Nanobody design against a Bacillaceae RNA 2',3'-cyclic phosphodiesterase

A phenylalanine on one of the target's strands stands out in a site otherwise rich in lysine and arginine. The target is an RNA 2',3'-cyclic phosphodiesterase from Bacillaceae, and the binder is a 126-residue nanobody. All structures and binding outcomes here are computed predictions, and none has been measured.

Target sequence: MTNDAHYFIGIPIREDIQNWLAEWQEMLQRKGQVAYKSWTHVSDLHITLLFLGGVSENKITEIIEELQKMDGLEKFHVNIGTVGTFGKRSQPRVLWAGVEGNKVLNNLQEKVANTCAMFGFKKESRPYRPHITLAKKWDPSFAKELMLPESEEFLARKDMLVDHLVVYKIHPSKSPKYEIVTAIRLN

Starting nanobody: QVQLVESGGGLVQAGGSLRLSCAASGRTSNVLAVGWFRQAPGKEREIVGAIDFIDDDEYYADSVRGRVTISRDYAQNTVYLQMNSLKPEDTAVYYCAASNIYTFYEEFNESDYGYWGQGTQVTVSS

The predicted pose of the binder on its target:
């Protein structure tokens, strides 16, 4: 609780992958017992690196300057797929597209977390679990149990070059709700 | 440091309603989630529900689903727990707790919540 805007740091999804995942979202809504109250807007699709919470405008400027000073950041590829869930097996809270384990991605996440720790942002003790949220908030009025449609489409995987990360500002009452404040290029 | 103060507890008849408040002060900018927990006499403390400050995602335990709602007042730095259709088994001390790490994974562990209020008693009579 403050009136400070909320921010997080993440990797945006390239437009062709966004369109592919939007087709997943449409198919899941039309063909399955996939009952969610909130479907991620295609422009809001992302891989989260670190949640910051409420941050003053002066402080976010300082954080961005330190993020821009990070060294040893290489471009890399991630493999996106397949469909997965977090939460109760029958009514999972989160539906996501997977991001395959990647040492370079984990290293990037750790560098971001270490940089932000300089400003008092606590590092998480749990292992980093990269994913792309497709939907949240199970809606039991639609269905009692998740049933994914049988489709080879959800077995597909796509490769994406990661060449930058971004600082996102959150606008909770809008759709799309995430504003890119700055981008930080990888070399 | 974050300080949390619960209020709104009391005695209510079964079938009634109460709204609990959790007022936060101090260094609240790093708070990513608030959870409501309760401890009935002789039982382990358990989660009632939680709200994250990323997207206002909500979680409710099965024992209270459909009967409680968590909401925020951004201007007042306050989180509410609205409880309806109260039952005698809802009698407990209710705590709000805040986390500065992301907690909306598969399980809700009270160990992820580093800041706790002192609690407010709710008593539901038959």
């Amino acid at each position: 609780m403050t009136n400070d805007a909320h921010y997080f740091i993440g990797i945006p999804i390239r437009e062709d992958i966004q369109n592919w995942l939007a087709e997943w979202q449409e198919m899941l809504q039309r063909k399955g017992q996939v009952a969610y109250k909130s479907w991620t807007h295609v422009s809001d699709l992302h891989i989260t690196l670190l949640f910051l919470g409420g941050v003053s405008e002066n402080k976010i400027t300082e954080i961005i300057e330190e993020l821009q000073k990070m060294d040893g950041l290489e471009k890399f590829h991630v493999n996106i797929g397949t469909v997965g869930t977090f939460g109760k097996r029958s009514q999972p809270r989160v539906l996501w597209a997977g991001v395959e384990g990647n040492k370079v991605l984990n290293n990037l996440q750790e560098k971001v977390a270490n940089t932000c720790a300089m400003f008092g942002f606590k590092k998480e003790s749990r292992p980093y679990r990269p994913h792309i949220t497709l939907a949240k908030k199970w809606d039991p009025s639609f269905a009692k149990e998740l049933m994914l449609p049988e489709s080879e489409e959800f077995l597909a995987r796509k490769d994406m070059l990661v060449d930058h990360l971004v600082v996102y500002k959150i606008h909770p009452s809008k759709s799309p709700k995430y504003e890119i404040v700055t981008a930080i290029r990888l070399n | 440091q974050v300080q949390l103060v619960e209020s709104g507890g009391g005695l209510v008849q079964a079938g009634g309603s109460l709204r609990l408040s959790c007022a936060a002060s101090g260094r609240t900018s790093n708070v990513l989630a608030v959870g409501w927990f309760r401890q009935a006499p002789g039982k382990e403390r358990e989660i009632v529900g939680a709200i994250d400050f990323i997207d206002d995602d909500e979680y409710y335990a099965d024992s209270v689903r459909g009967r409680v709602t968590i909401s925020r007042d951004y201007a007042q730095n306050t989180v509410y727990l609205q409880m309806n259709s109260l039952k005698p088994e809802d009698t407990a001390v209710y705590y709000c707790a805040a986390s500065n790490i992301y907690t909306f994974y598969e399980e809700f562990n009270e160990s992820d919540y580093g800041y706790w209020g002192q609690g407010t008693q709710v008593t539901v009579s038959s």

Numbering runs sequentially along each chain, not by an antibody scheme. In the starting model, the nanobody's L32, I54 and Y102 gather around that phenylalanine, the target's F51. CDR2 faces the target's H6, K136 and K177, while CDR3 reaches its R93, R126 and R129. Every mutation is in the nanobody, and each variant is built on and compared with the best design so far.

L32S/D55Y scores below the starting design. Originally, L32 in CDR1 rests against the target's F51, while D55 in CDR2 forms salt bridges with the target's K136 and K177 and a hydrogen bond with its Y178. The variant has no reliable docked model. It removes both a hydrophobic side chain and a charge, and either could be responsible.

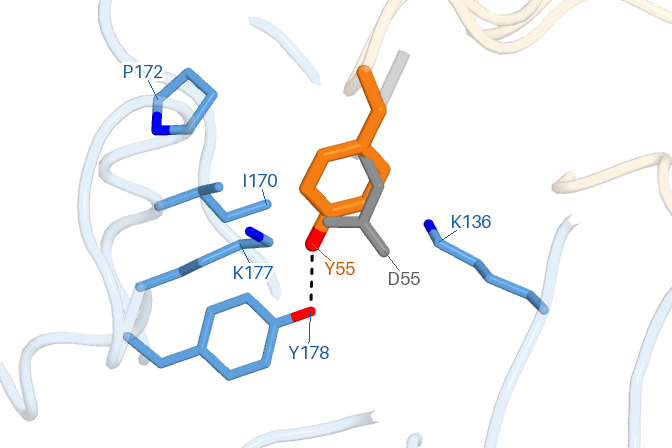
D55Y beside the target's K136, K177 and Y178, with the old side chain gray, the new one orange and target residues blue. Each close-up shows one of several predicted models, with close polar atoms joined by dashes; the discussion ignores those that don't recur across predictions.

F104S, in CDR3, also brings a predicted loss. F104 hydrogen-bonds to the target's R93 through its backbone, which serine could do too, yet the variant cannot be placed with confidence. The contacts do not explain this, though the ring may help shape the loop.

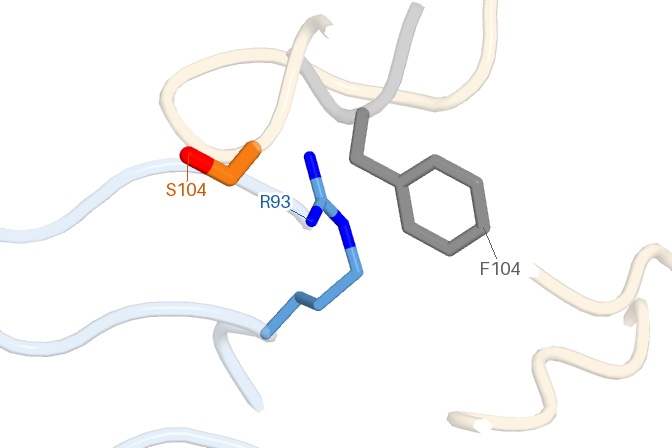
F104S next to the target's R93.

With D55T, predicted binding is greatly reduced. Threonine keeps a hydrogen-bonding group but has no charge to pair with the target's K136 and K177, and no dependable pose emerges. As a single mutation, it suggests that the carboxylate matters here.

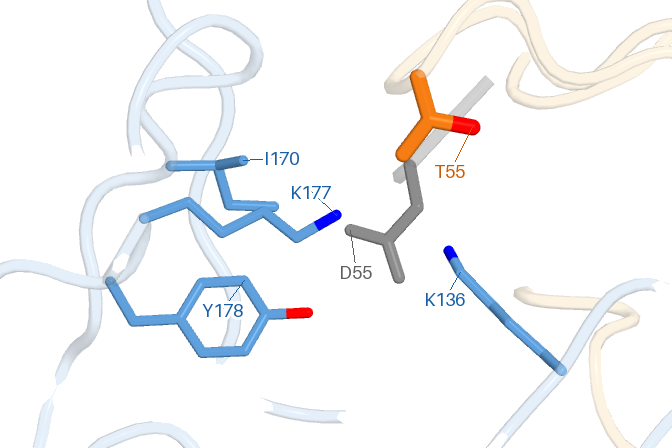
D55T with the target's K136, I170, K177 and Y178.

D57R/Y59Q, both in CDR2, scores far below the starting design. D57 lies against the target's K136 and K137, forming a salt bridge with the former, and Y59 leans on the target's R93. How the variant docks is uncertain. An arginine facing two lysines is probably repelled, but the lost aromatic ring may contribute too.

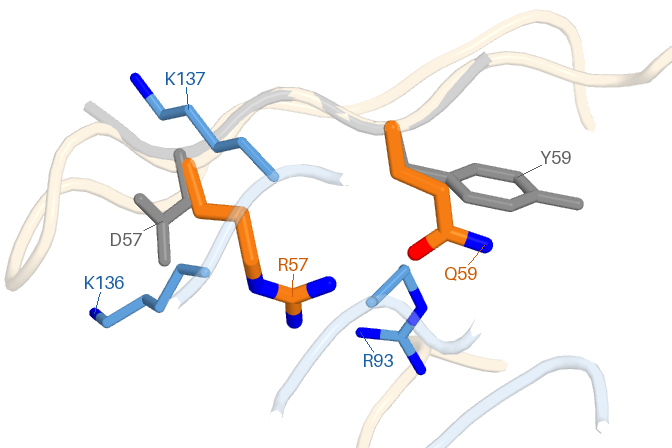
D57R/Y59Q laid onto the earlier design's pose, near the target's R93, K136 and K137.

D55Y/E106P gives a large predicted loss. It removes the D55 salt bridges along with the one from E106 in CDR3 to the target's R129, and leaves no trustworthy pose. Proline may also distort the loop, but the two mutations cannot be judged separately.

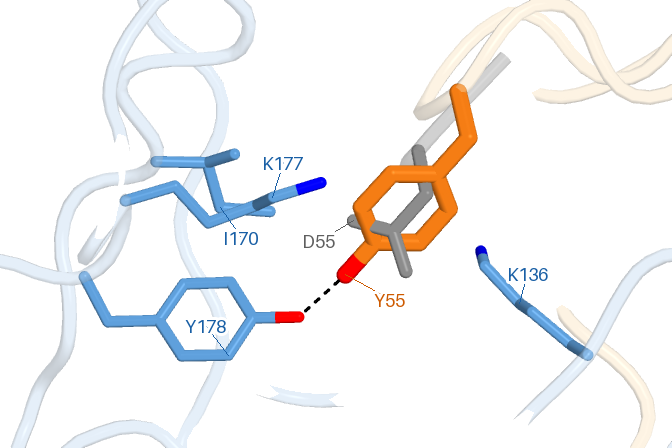
D55Y among the target's K136, I170, K177 and Y178.

D112N leaves predicted binding essentially unchanged. This CDR3 residue trades its salt bridge with the target's R126 for simple contact. Meanwhile, the backbone of the nanobody's Y102 gains a hydrogen bond to R126, and D55 loses its bond to the target's Y178. This charge pair appears dispensable, but the starting design remains the best so far.

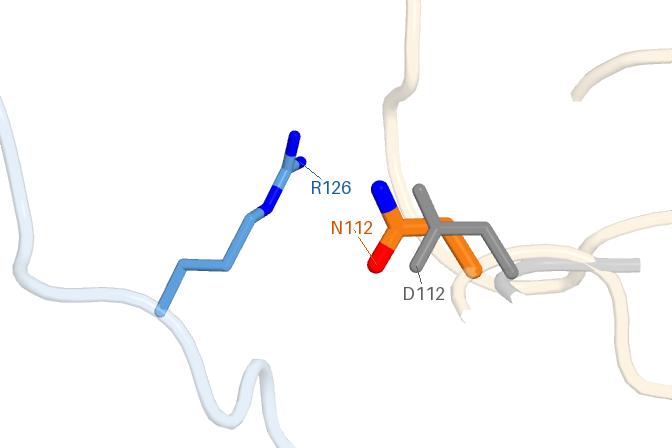
D112N beside the target's R126.

D55H scores far below the starting design. Histidine is mostly neutral and cannot replace aspartate's salt bridges to the target's K136 and K177. As with threonine, no convincing complex is modelled.

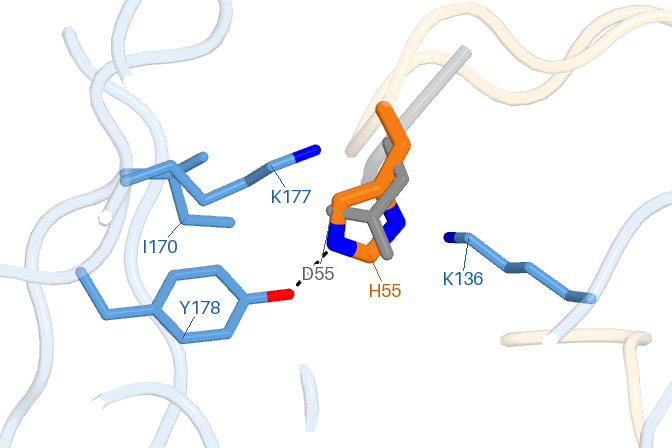
D55H facing the target's K136, I170, K177 and Y178.

D55E produces a large predicted gain. Glutamate keeps both salt bridges and the hydrogen bond to the target's Y178, and it adds packing against the target's I170 and Y178. The extra methylene probably lets the same charge sit more comfortably. Elsewhere, the nanobody's I54 gains a backbone hydrogen bond to the target's H6 and its Y105 meets F51, while its S29 and L32 lose their links to the target's G54 and F51. D55E is carried forward.

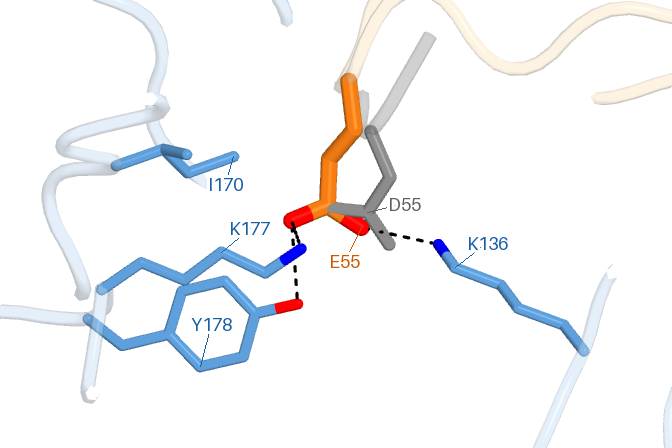
D55E with the target's K136, I170, K177 and Y178.

N30G, in CDR1, improves predicted binding. Asparagine donates a hydrogen bond to the backbone of the target's G120, whereas glycine only brushes the target's F121. The nanobody's Y74 now reaches the target's T2, but its Y59, Y105 and E106 each lose a packing contact. These changes do not readily explain the gain, though glycine may let the loop relax. The best design so far is now N30G/D55E.

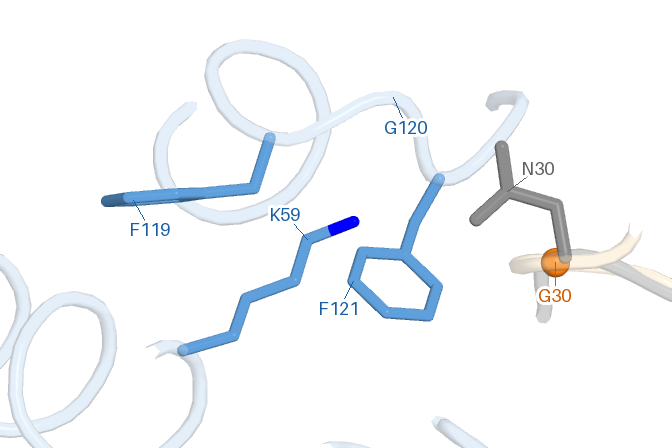
N30G near the target's K59, F119, G120 and F121.

For I101L/Y105F, both in CDR3, the predicted loss is large. Leucine keeps isoleucine's contact with the target's E124 and adds one with K122. Phenylalanine still sits against the target's F86 and H131, but tyrosine's hydrogen bond to H131 disappears, as does a backbone hydrogen bond with the target's G87. The nanobody's Y74 also leaves the target's T2. The missing hydroxyl is a plausible cause, although I101L may share the blame.

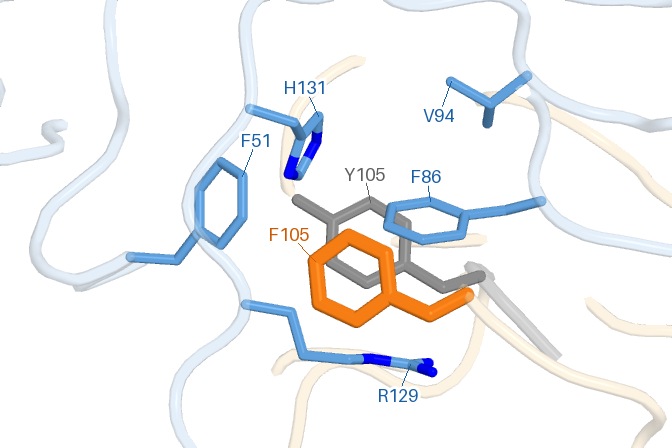
Y105F among the target's F51, F86, V94, R129 and H131.

D56S/Y105S scores far below the best design so far. Position 56 in CDR2 makes only glancing contact with either side chain. Serine at 105 still touches the target's F86 but loses H131 and the G87 backbone bond. Other contacts shift, including new ones with the target's M1 and a lost one between the nanobody's E55 and the target's I170. Both variants at 105 point toward tyrosine, but neither isolates it.

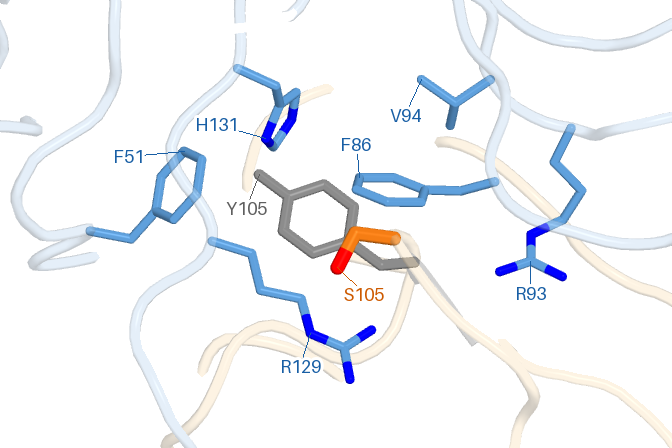
Y105S with the target's F51, F86, R93, V94, R129 and H131.

F53L/I54S, in CDR2, scores above the best design so far. Beforehand, both residues hydrogen-bond to the target's H6 through their backbones, and I54 touches the target's F51. Afterward, L53 only grazes H6, while S54 nestles against it and forms a hydrogen bond. The nanobody's D56 picks up the target's P172, and its Y59 picks up R93 and K137, though E55 leaves the target's I170 and Y74 leaves T2. Smaller side chains may let the loop settle better, but the credit belongs to the pair. Both are kept alongside N30G/D55E.

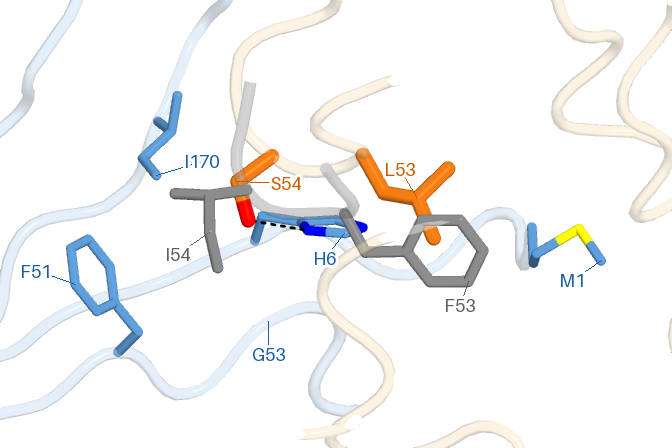
F53L/I54S near the target's M1, H6, F51, G53 and I170.

Predicted binding is about the same with D56N, which is not kept. Aspartate rests on the target's P172, and asparagine touches it only lightly. With no salt bridge to lose here, the charge seems to matter little.

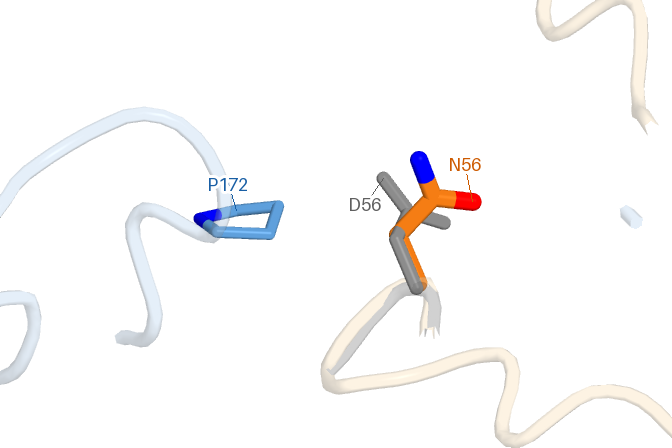
D56N next to the target's P172.

G30K/E55N sharply reduces predicted binding. G30 only skims the target's L52, G54 and F121, whereas E55 holds the target's K136, K177 and Y178. No reliable pose remains. Losing the carboxylate fits the earlier results at 55, but the bulk and positive charge of lysine at 30 could also hurt.

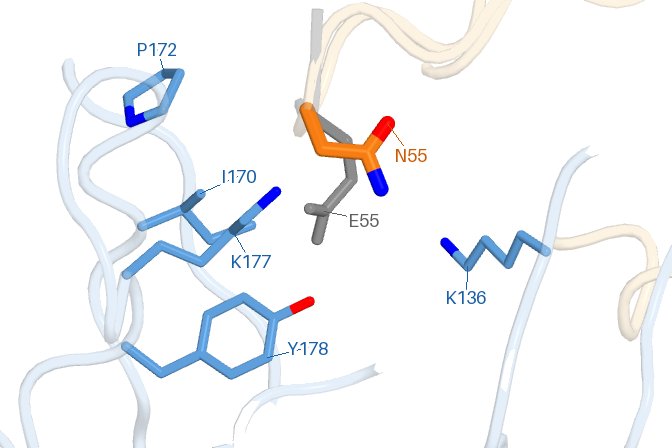
E55N beside the target's K136, I170, P172, K177 and Y178.

L53Y scores below the best design so far. Neither side chain does more than graze the target's H6. The nanobody's D56 and Y59 lose their contacts with the target's P172, R93 and K137, despite gains elsewhere that include a salt bridge from its D112 to the target's R126. A ring at 53 may shift CDR2 unfavorably, which would also fit the earlier gain when phenylalanine was replaced.

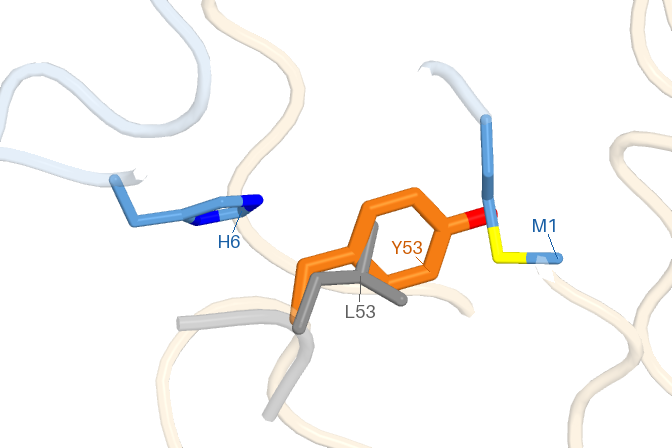
L53Y with the target's M1 and H6.

F108Q makes no appreciable difference to predicted binding and is set aside. F108 in CDR3 lies against the target's R93, while glutamine finds no lasting partner. New backbone hydrogen bonds from the nanobody's E58 and F104 to R93 may offset this and a few other lost contacts.

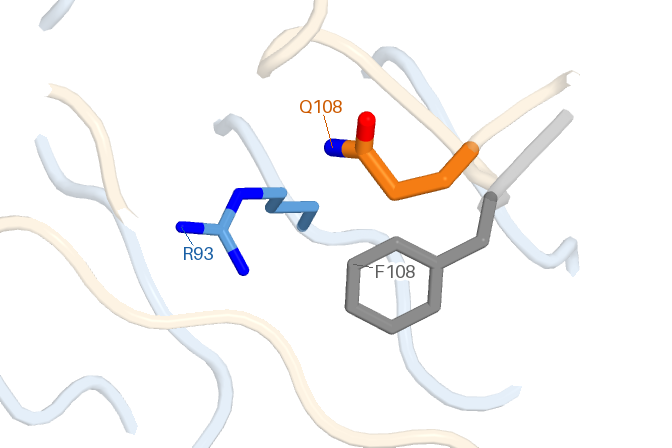
F108Q beside the target's R93.

E55G brings a predicted loss. Glycine gives up the salt bridges to the target's K136 and K177 and all contact with its Y178. The complex still docks, with a new backbone hydrogen bond between the nanobody's G30 and the target's G54, and a salt bridge between its D112 and the target's R126. These evidently do not make up for the carboxylate.

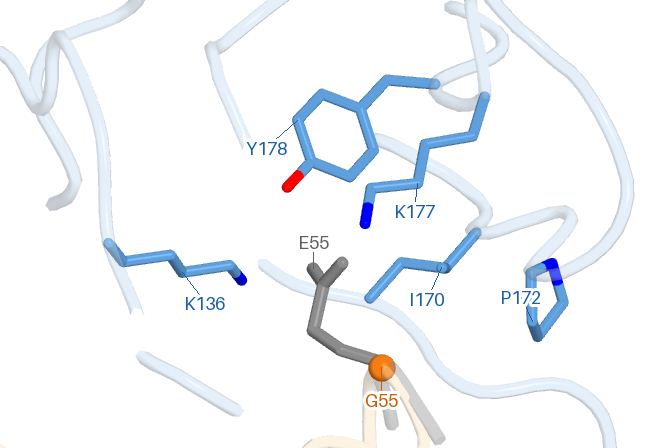
E55G near the target's K136, I170, P172, K177 and Y178.

With V34I, in CDR1, predicted binding is effectively unchanged. Valine has no consistent contact with the target, and the longer isoleucine reaches its M1. Touching this probably mobile chain end seems to add little, and valine stays.

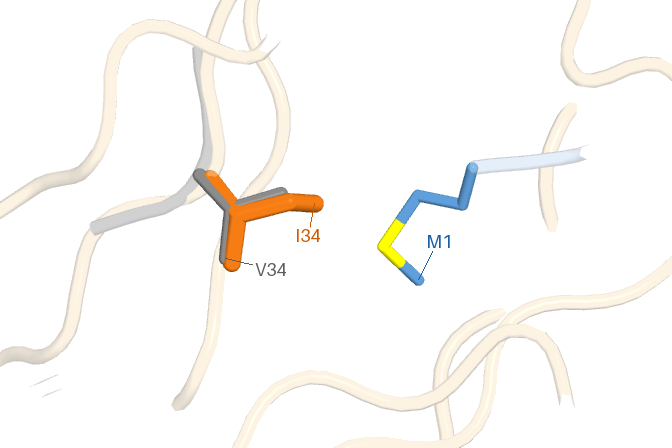
V34I next to the target's M1.

The best design overall is N30G/F53L/I54S/D55E. It scores far above the starting design, and its interface is modelled with confidence.

Final nanobody: QVQLVESGGGLVQAGGSLRLSCAASGRTSGVLAVGWFRQAPGKEREIVGAIDLSEDDEYYADSVRGRVTISRDYAQNTVYLQMNSLKPEDTAVYYCAASNIYTFYEEFNESDYGYWGQGTQVTVSS

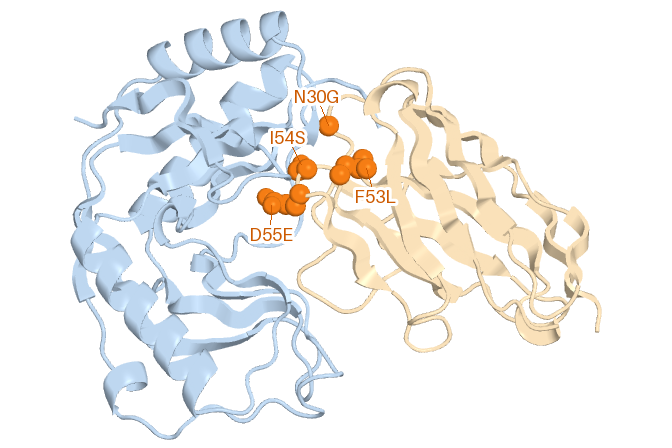
The final complex, with the target pale blue, the nanobody pale orange and the side chains that differ from the start as orange spheres.

Above all, the predictions favor a carboxylate at nanobody position 55, preferably glutamate, facing the target's K136, K177 and Y178. They also favor glycine at 30, and leucine at 53 paired with serine at 54 beside the target's H6. Evidence from double mutations supports, less firmly, D57 by the target's K136 and K137, Y59 by its R93, E106 by its R129, and Y105 against its F86 and H131. The nanobody's L32 and Y102 cover the target's F51 in the final model, and F104 is worth keeping although its role is unclear.

Positions 34, 56, 108 and 112 tolerate the substitutions tried, so not every contact or salt bridge counts equally. The predictions argue against an uncharged residue at 55, tyrosine at 53 and serine at 104, and more tentatively against a positive charge at 57, where it would face the target's lysines.